The starting design is a 78-residue minibinder against NAD kinase from unclassified Elusimicrobiota. It lays its second and third helices across a largely helical patch of the target, with nonpolar contacts in the middle and salt bridges around them.

Target sequence: MANSSASRTTRRAFGSAFIFRNESKPDSERTLALILSLLKTRGVRTWVEEGRGAGDALRRAEVSIALGGDGTMLRVAREVAPRGIPLLGVNIGNLGFLAGTEASEIRRRLDAALAGRFVVEERWMLSTEIYRGGRRAFGPELALNECVIRCGDQARAITLSTRSGERFVADYFGDGLIVATPTGSTAYSLAASGPIVDPSLDVTLVAPICPHTLTQRPLILPAHLPLTIRLGRRRADEMPRVLVSLDGQTSRELKLGDEVRVRRAETPLRLLVPPGRSFFEVLRRKLKWGQ

Starting binder: MSRVEQAKVIYRKSMAMYRQLRALIGDPDDLALRAVERMLQRMKDKIESGEVTARELREFREDLEMIRELLEIVRAAQ

Predicted starting complex, target first:
């Protein structure tokens, strides 16, 4: 009598997990309690994010679980992607593009994941550096959705001289510029008239914000070519306050002549999603196509 | 029955299930048990305020259902 199938049915796909959460959402506690109980009864070591961050425990986790919406997923992606730790997103609240599991289905989803029934989706991330006077002033810093360069002064415009690899792209004169991943194509880039891009495509989106030239439409460029964006001014004595914002969550101030360098990060975010999950199903529901 | 009175019924049921859960788990520092304790404290605070919205009452019913599910999970693991 063969023993191998019995052994396979008791082996779990991961033995340790780190849980990130958004403590400000009331239904986060319900879902957290359920996840902790399910994992404990299946022999999985677990840690939970305390308010002071992940600490050394994240390095010991084979899987990470994030409870929240897309904002939580963006924050967590920057922590887990450099470590190569896969992320299982659990949606708390409004439907998001990144969370693959609704809280109401968490028991079934965790059991399936522990049985190895999942697909790993890779979502590449931007790596952003700022150079000043030939030296790196900031970074590298990661973003899953976008890097935004934007002036805060509505009365003034900035010039962003942009290159893709060695090739000159344009001088963008306006309020700013968005550099987005395909994952970010449904975020700020969408509001700037960028296209929705399938996350499997290896491209970068470059979308101007309120350009003064009507013909400067969003561009799709090869993701493997780094982008170099130099902050300039149109007039000698006018320089508004300019910020680089990453995923809308962190920001850095730019100075005249600074160079923002954006490239594909070395490690992608690895999302654990249910088999058969469709980007288009999520897109239809989120954007209410057919309603 | 008022929403506060309905919330009190839910709270009593939830406390009864929590006591069973606590006894089965045994470890007072269990992370799931602590999450349940925070939920129960929120419920108690709203009841004591004297005003419970329809949305809050719905959330309390969901809390009760989750505690019942936790009991089921822990019992199955015994």
């Amino acid at each position: 009598m063969a023993n191998s199938s019995a052994s396979r049915t008791t082996r779990r796909a991961f033995g340790s997990a780190f849980i990130f959460r958004n403590e400000s959402k009331p239904d986060s506690e319900r879902t957290l309690a359920l996840i902790l109980s399910l994992l404990k009864t299946r022999g999985v070591r677990t840690w939970v994010e305390e308010g002071r961050g992940a600490g050394d425990a994240l390095r010991r986790a084979e899987v990470s679980i994030a409870l929240g919406g897309d904002g939580t997923m963006l924050r967590v992606a920057r922590e887990v992607a450099p470590r190569g730790i896969p992320l299982l997103g659990v949606n708390i609240g409004n439907l998001g593009f990144l969370a693959g599991t609704e809280a109401s289905e968490i028991r079934r989803r965790l059991d399936a994941a522990l049985a190895g029934r999942f697909v790993v989706e890779e979502r590449w991330m931007l790596s952003t550096e700022i150079y000043r006077g030939g030296r790196r002033a900031f970074g590298p810093e990661l973003a899953l959705n976008e890097c935004v360069i934007r002036c805060g002064d509505q009365a003034r415009a900035i010039t962003l001289s942009t290159r893709s690899g060695e090739r000159f792209v344009a001088d963008y004169f306006g309020d700013g510029l968005i550099v987005a991943t395909p994952t970010g194509s449904t975020a700020y880039s969408l509001a700037a008239s960028g296209p929705i891009v399938d996350p499997s495509l290896d491209v970068t989106l470059v979308a101007p914000i309120c350009p003064h030239t009507l013909t400067q439409r969003p561009l799709i460029l090869p993701a493997h070519l780094p982008l170099t964006i130099r902050l300039g001014r149109r007039r000698a004595d006018e320089m508004p306050r300019v910020l680089v914002s990453l995923d809308g969550q962190t920001s850095r101030e730019l100075k005249l002549g600074d160079e923002v360098r954006v490239r594909r990060a070395e490690t992608p975010l690895r999302l654990l999603v249910p088999p058969g999950r469709s980007f288009f199903e999520v897109l239809r529901r989120k954007l209410k196509w057919g309603q | 029955m008022s929403r506060v009175e309905q919330a009190k019924v839910i709270y009593r049921k939830s406390m009864a299930m929590y006591r069973q859960l606590r006894a089965l788990i045994g470890d007072p520092d269990d992370l799931a048990l602590r999450a349940v304790e925070r939920m129960l404290q929120r419920m108690k605070d709203k009841i004591e305020s004297g005003e419970v919205t329809a949305r809050e009452l719905r959330e309390f019913r969901e809390d009760l259902e989750m505690i019942r599910e936790l009991l089921e999970i822990v019992r199955a693991a015994q």

All structures and outcomes here are computed, not measured, so real binding may differ.

Round 1 puts tryptophan in place of Asp63, a third-helix residue that rests against the target's Arg30 and forms a salt bridge with it. The variant is predicted to bind far less strongly than the starting design, which remains the incumbent, the best design so far. No reliable pose emerges. A bulky, neutral ring is probably a poor substitute for a small acid beside arginine.

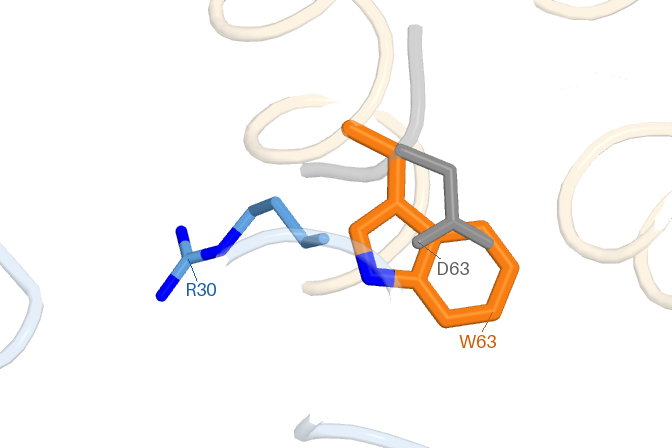
Tryptophan in place of Asp63 near target Arg30, with the old side chain gray, the new one orange and the target blue. The close-ups each come from a single predicted structure, whose polar contacts are dashed; some don't hold up in repeat predictions, and the text doesn't count them.

Round 2 tries isoleucine in place of Asp30, a binder loop residue salt-bridged to target Lys40. In predicted binding, it falls far short of the incumbent. The binder has no dependable placement, plausibly because a hydrocarbon cannot pair with the lysine's charge.

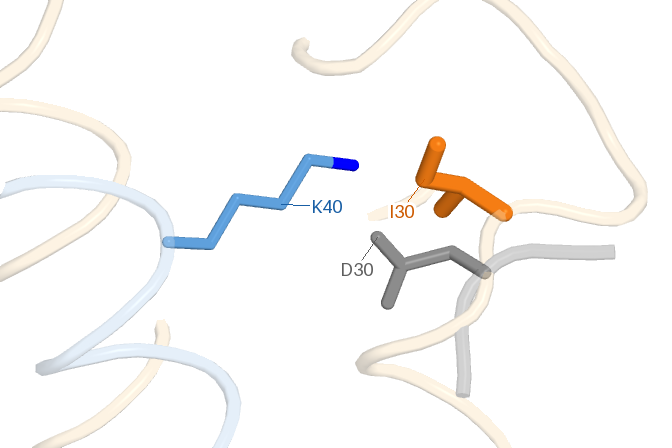
Isoleucine in place of Asp30, overlaid on the incumbent's pose, with target Lys40.

Round 3 places leucine at the site of Arg38, on the second helix. The arginine lies against target Glu29 and pairs with its charge, but is also near the positive target Arg21. This mutation probably impairs binding. The pose is uncertain, though the result suggests that a positive or polar side chain is worth having here despite the nearby like charge.

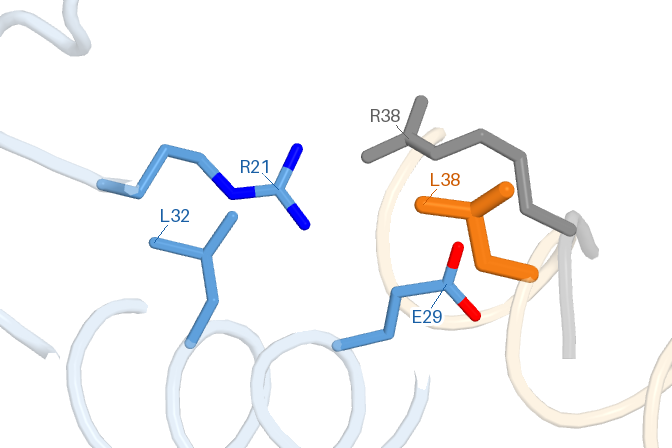
Leucine in place of Arg38, with target Arg21, Glu29 and Leu32.

Round 4 combines lysine in place of that same Arg38 with valine in place of Met39, which touches target Glu29 and Arg30. The computed verdict is roughly neutral, and neither mutation is kept. Lysine stays near target Arg21 but loses the bridge to Glu29, while valine reaches only Glu29. Retaining a positive charge may matter more than that particular bridge, although the paired change leaves this open.

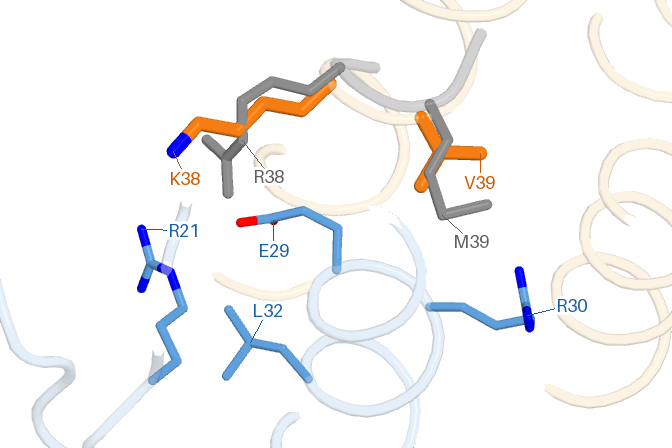
Lysine in place of Arg38 and valine in place of Met39, with target Arg21, Glu29, Arg30 and Leu32.

Round 5 pairs proline in place of Asp30, the partner of target Lys40, with lysine in place of Arg42, a second-helix residue that only grazes target Pro26 and Glu29. The pair is predicted to be very harmful to binding. There is no trustworthy pose, and this round alone cannot divide the blame.

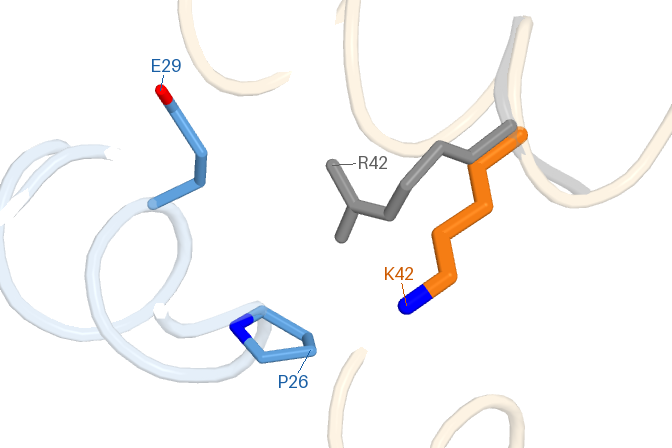
Lysine in place of Arg42, overlaid on the incumbent's pose, with target Pro26 and Glu29.

Round 6 tests proline in place of Asp30 alone, again replacing the acid that meets target Lys40. The variant is expected to bind much more weakly than the incumbent. Its pose is also unresolved, and proline is enough to produce a large loss. Proline may distort the loop, but the similar result with isoleucine points to the missing salt bridge as the common cause.

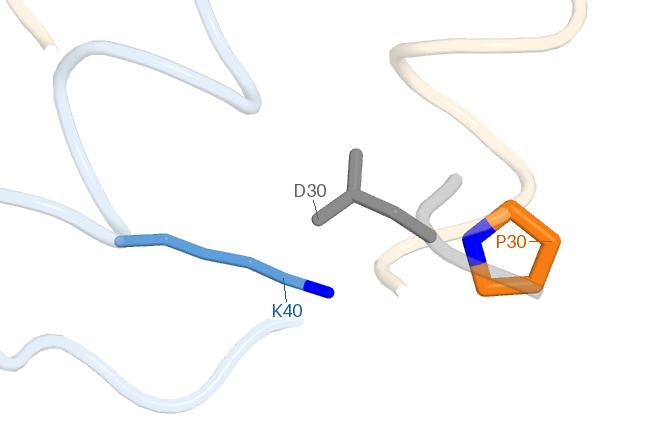
Proline in place of Asp30, with target Lys40.

Round 7 introduces tyrosine in place of Met66, which leans from the third helix onto target Arg30 and Ala33. Modelled binding underperforms the incumbent. No clear arrangement results, but flexible methionine may fit a space that a rigid ring cannot.

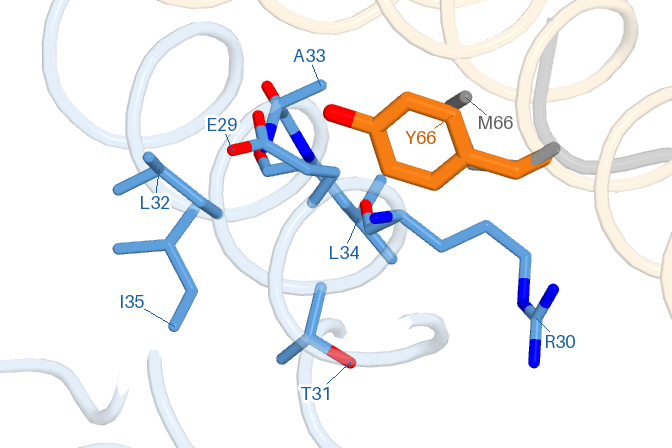
Tyrosine in place of Met66, overlaid on the incumbent's pose, with target residues Glu29 through Ile35.

Round 8 puts tyrosine in place of Leu31, a second-helix residue touching target Leu36. The mutation is predicted to improve binding greatly, and the variant becomes the incumbent. Tyrosine keeps that contact and adds target Leu32 and Ala33, so its broad ring likely covers more nonpolar surface. Elsewhere, binder Arg42 gains a salt bridge to target Glu29, and binder Glu62 comes near the like charge of target Asp27.

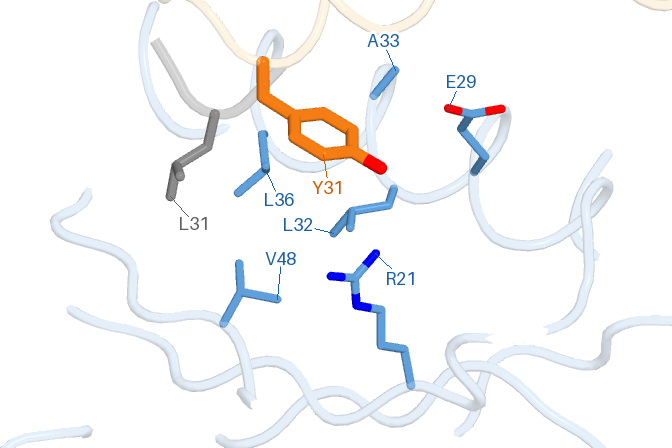
Tyrosine in place of Leu31, with target residues including Leu32, Ala33 and Leu36.

Round 9 tries alanine in place of Ile73, which sits on the third helix against target Ser37, Leu38 and Arg107. The computed verdict is strongly destabilizing for binding. The binder adopts a different pose, in which alanine touches only target Thr41. The bulk of isoleucine seems to anchor this end of the helix.

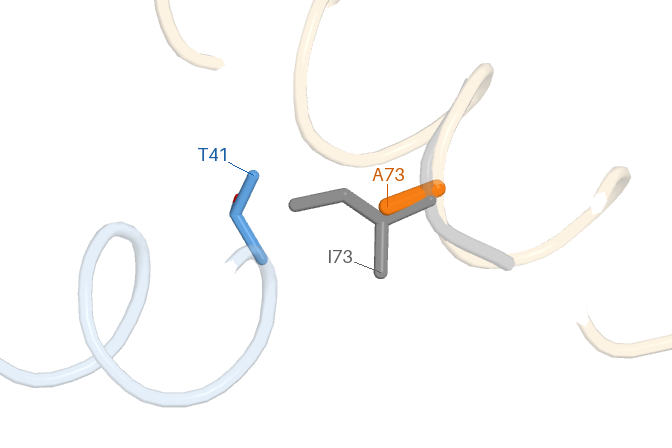
Alanine in place of Ile73, with the old binder overlaid on the new pose near target Thr41.

Round 10 sets methionine in place of Tyr31, whose ring covers target Leu32, Ala33 and Leu36. For predicted binding, the change is very damaging. Methionine holds target Leu36 and reaches Thr46 and Val48, but leaves Leu32 and Ala33, and binder Arg42 loses its salt bridge. As with leucine, hydrophobic character alone apparently cannot match tyrosine's flat ring and hydroxyl.

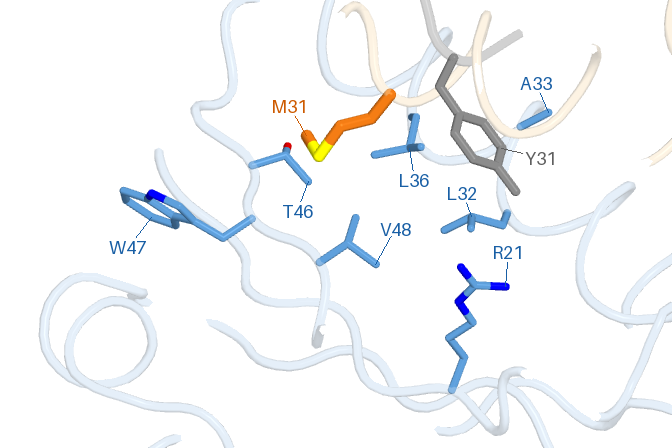
Methionine in place of Tyr31, with target residues including Leu32, Leu36, Thr46 and Val48.

Round 11 puts alanine in place of Glu62, a third-helix residue that lies against target Arg30, salt-bridges to it and sits near target Asp27. The variant is predicted to bind more strongly and takes over as incumbent. Alanine still touches target Arg30, and binder Glu59 picks up a bridge to it. In this setting, the mutation probably relieves repulsion from Asp27 while leaving the arginine paired.

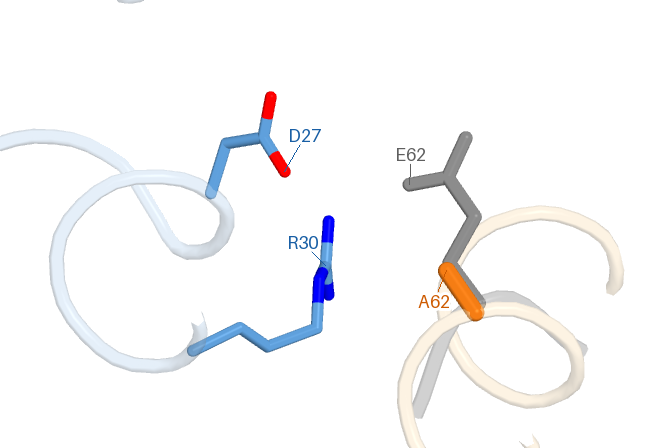
Alanine in place of Glu62, with target Asp27 and Arg30.

Round 12 tests methionine in place of Ala35, a second-helix contact with target Glu29. Its computed binding trails the incumbent by a wide margin. Methionine additionally reaches target Arg30 and Ala33, but Glu29 loses its contact with binder Met39 and its bridge to binder Arg42. The longer side chain may crowd its neighbours, a reminder that touching more residues need not mean a better fit.

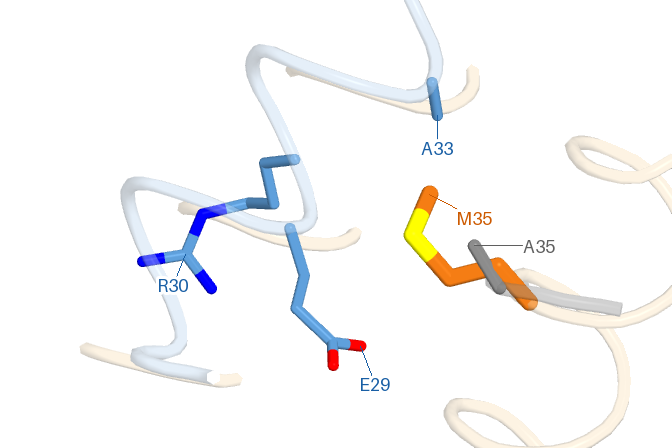
Methionine in place of Ala35, with target Glu29, Arg30 and Ala33.

Round 13 introduces tyrosine in place of Leu70, which meets target Ala33 and Leu34 from the third helix. This is expected to impair binding severely. No convincing pose is found; the helices may lie too close here to admit a ring.

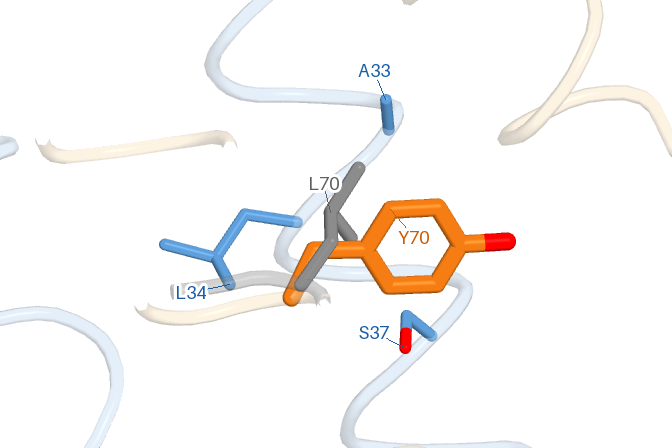
Tyrosine in place of Leu70, with target Ala33, Leu34 and Ser37.

Round 14 combines valine in place of that same Leu70 with leucine in place of Ala32, a second-helix residue that just brushes target Ala33 and Ser37. The modelled verdict is stabilizing for binding, and both mutations join the incumbent. The new leucine rests on target Ala33, Leu36 and Ser37, and the valine on Ala33 and Ser37. Binder Tyr31 shifts from target Leu32 and Ala33 to the strand residues Trp47 and Val48, while binder Arg34 gains a salt bridge to target Glu50. Enlarging one side chain and trimming another may seat the helices better, but neither can be credited alone.

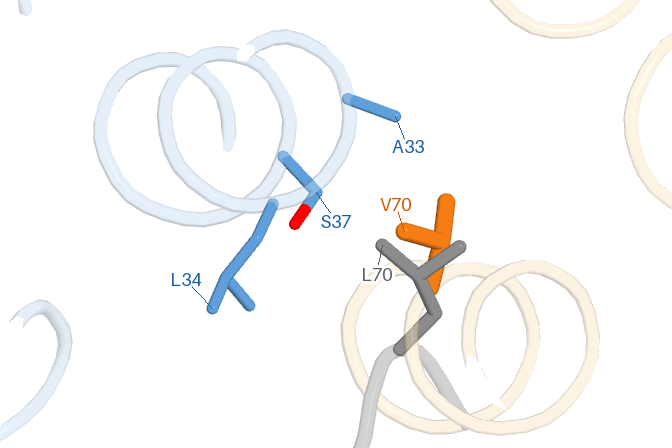
Valine in place of Leu70, with target Ala33, Leu34 and Ser37.

Round 15 tries tyrosine in place of Arg42, which now lies against target Pro26 and Glu29. The mutation is of little consequence for predicted binding and is not kept. Tyrosine makes no lasting contact with the target, suggesting that this position contributes little.

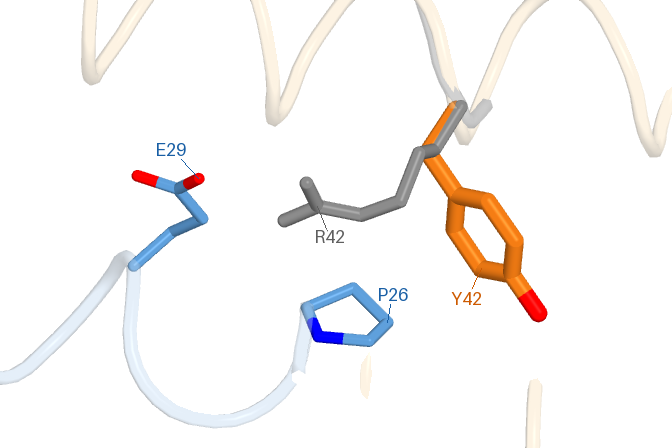
Tyrosine in place of Arg42, with target Pro26 and Glu29.

Round 16 puts glutamate back in place of Ala62, which touches target Arg30. The variant is predicted to bind about as strongly as the incumbent, so alanine stays. Glutamate regains the bridge to target Arg30 as binder Glu59 loses its own, apparently an even trade. This time it is not close to target Asp27, which may explain the contrast with round 11.

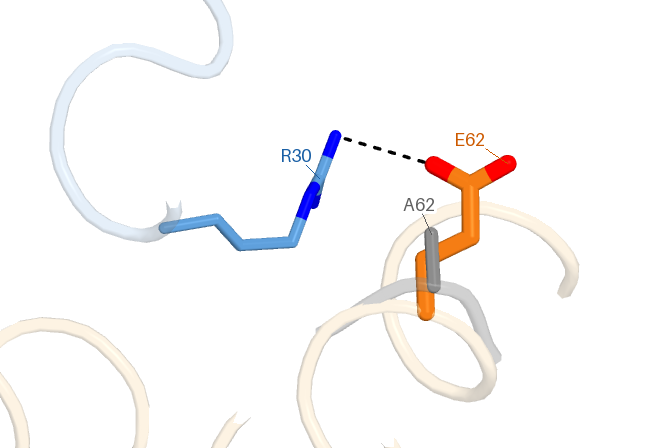
Glutamate in place of Ala62, with target Arg30.

The best design overall comes from round 14. It carries Tyr31, Leu32, Ala62 and Val70, has a confidently modelled interface, and is predicted to bind far better than the start.

Final binder: MSRVEQAKVIYRKSMAMYRQLRALIGDPDDYLLRAVERMLQRMKDKIESGEVTARELREFRADLEMIREVLEIVRAAQ

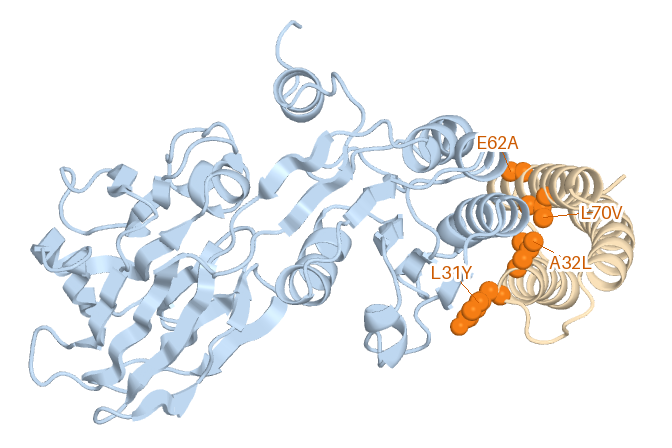
The whole final complex, with the target pale blue, the binder pale orange and side chains that differ from the start as orange spheres.

Against this target, the predictions favor a nonpolar centre with carefully matched side-chain sizes. On the binder, that means tyrosine at 31, against target Leu36 and the adjacent strand, and a substantial hydrophobic residue such as isoleucine at 73. They also favor small alanine at 35, flexible methionine at 66, and leucine at 32 together with valine at 70.

Around that centre, they favor acids at binder positions 30 and 63, facing target Lys40 and Arg30, and a positive side chain at 38, near target Glu29. Binder position 42 appears tolerant, and 62 needs no charge. The changes to avoid are nonpolar replacements at 30, 38 or 63, tyrosine at 66 or 70, a long side chain at 35, leucine or methionine at 31, and cutting 73 down to alanine.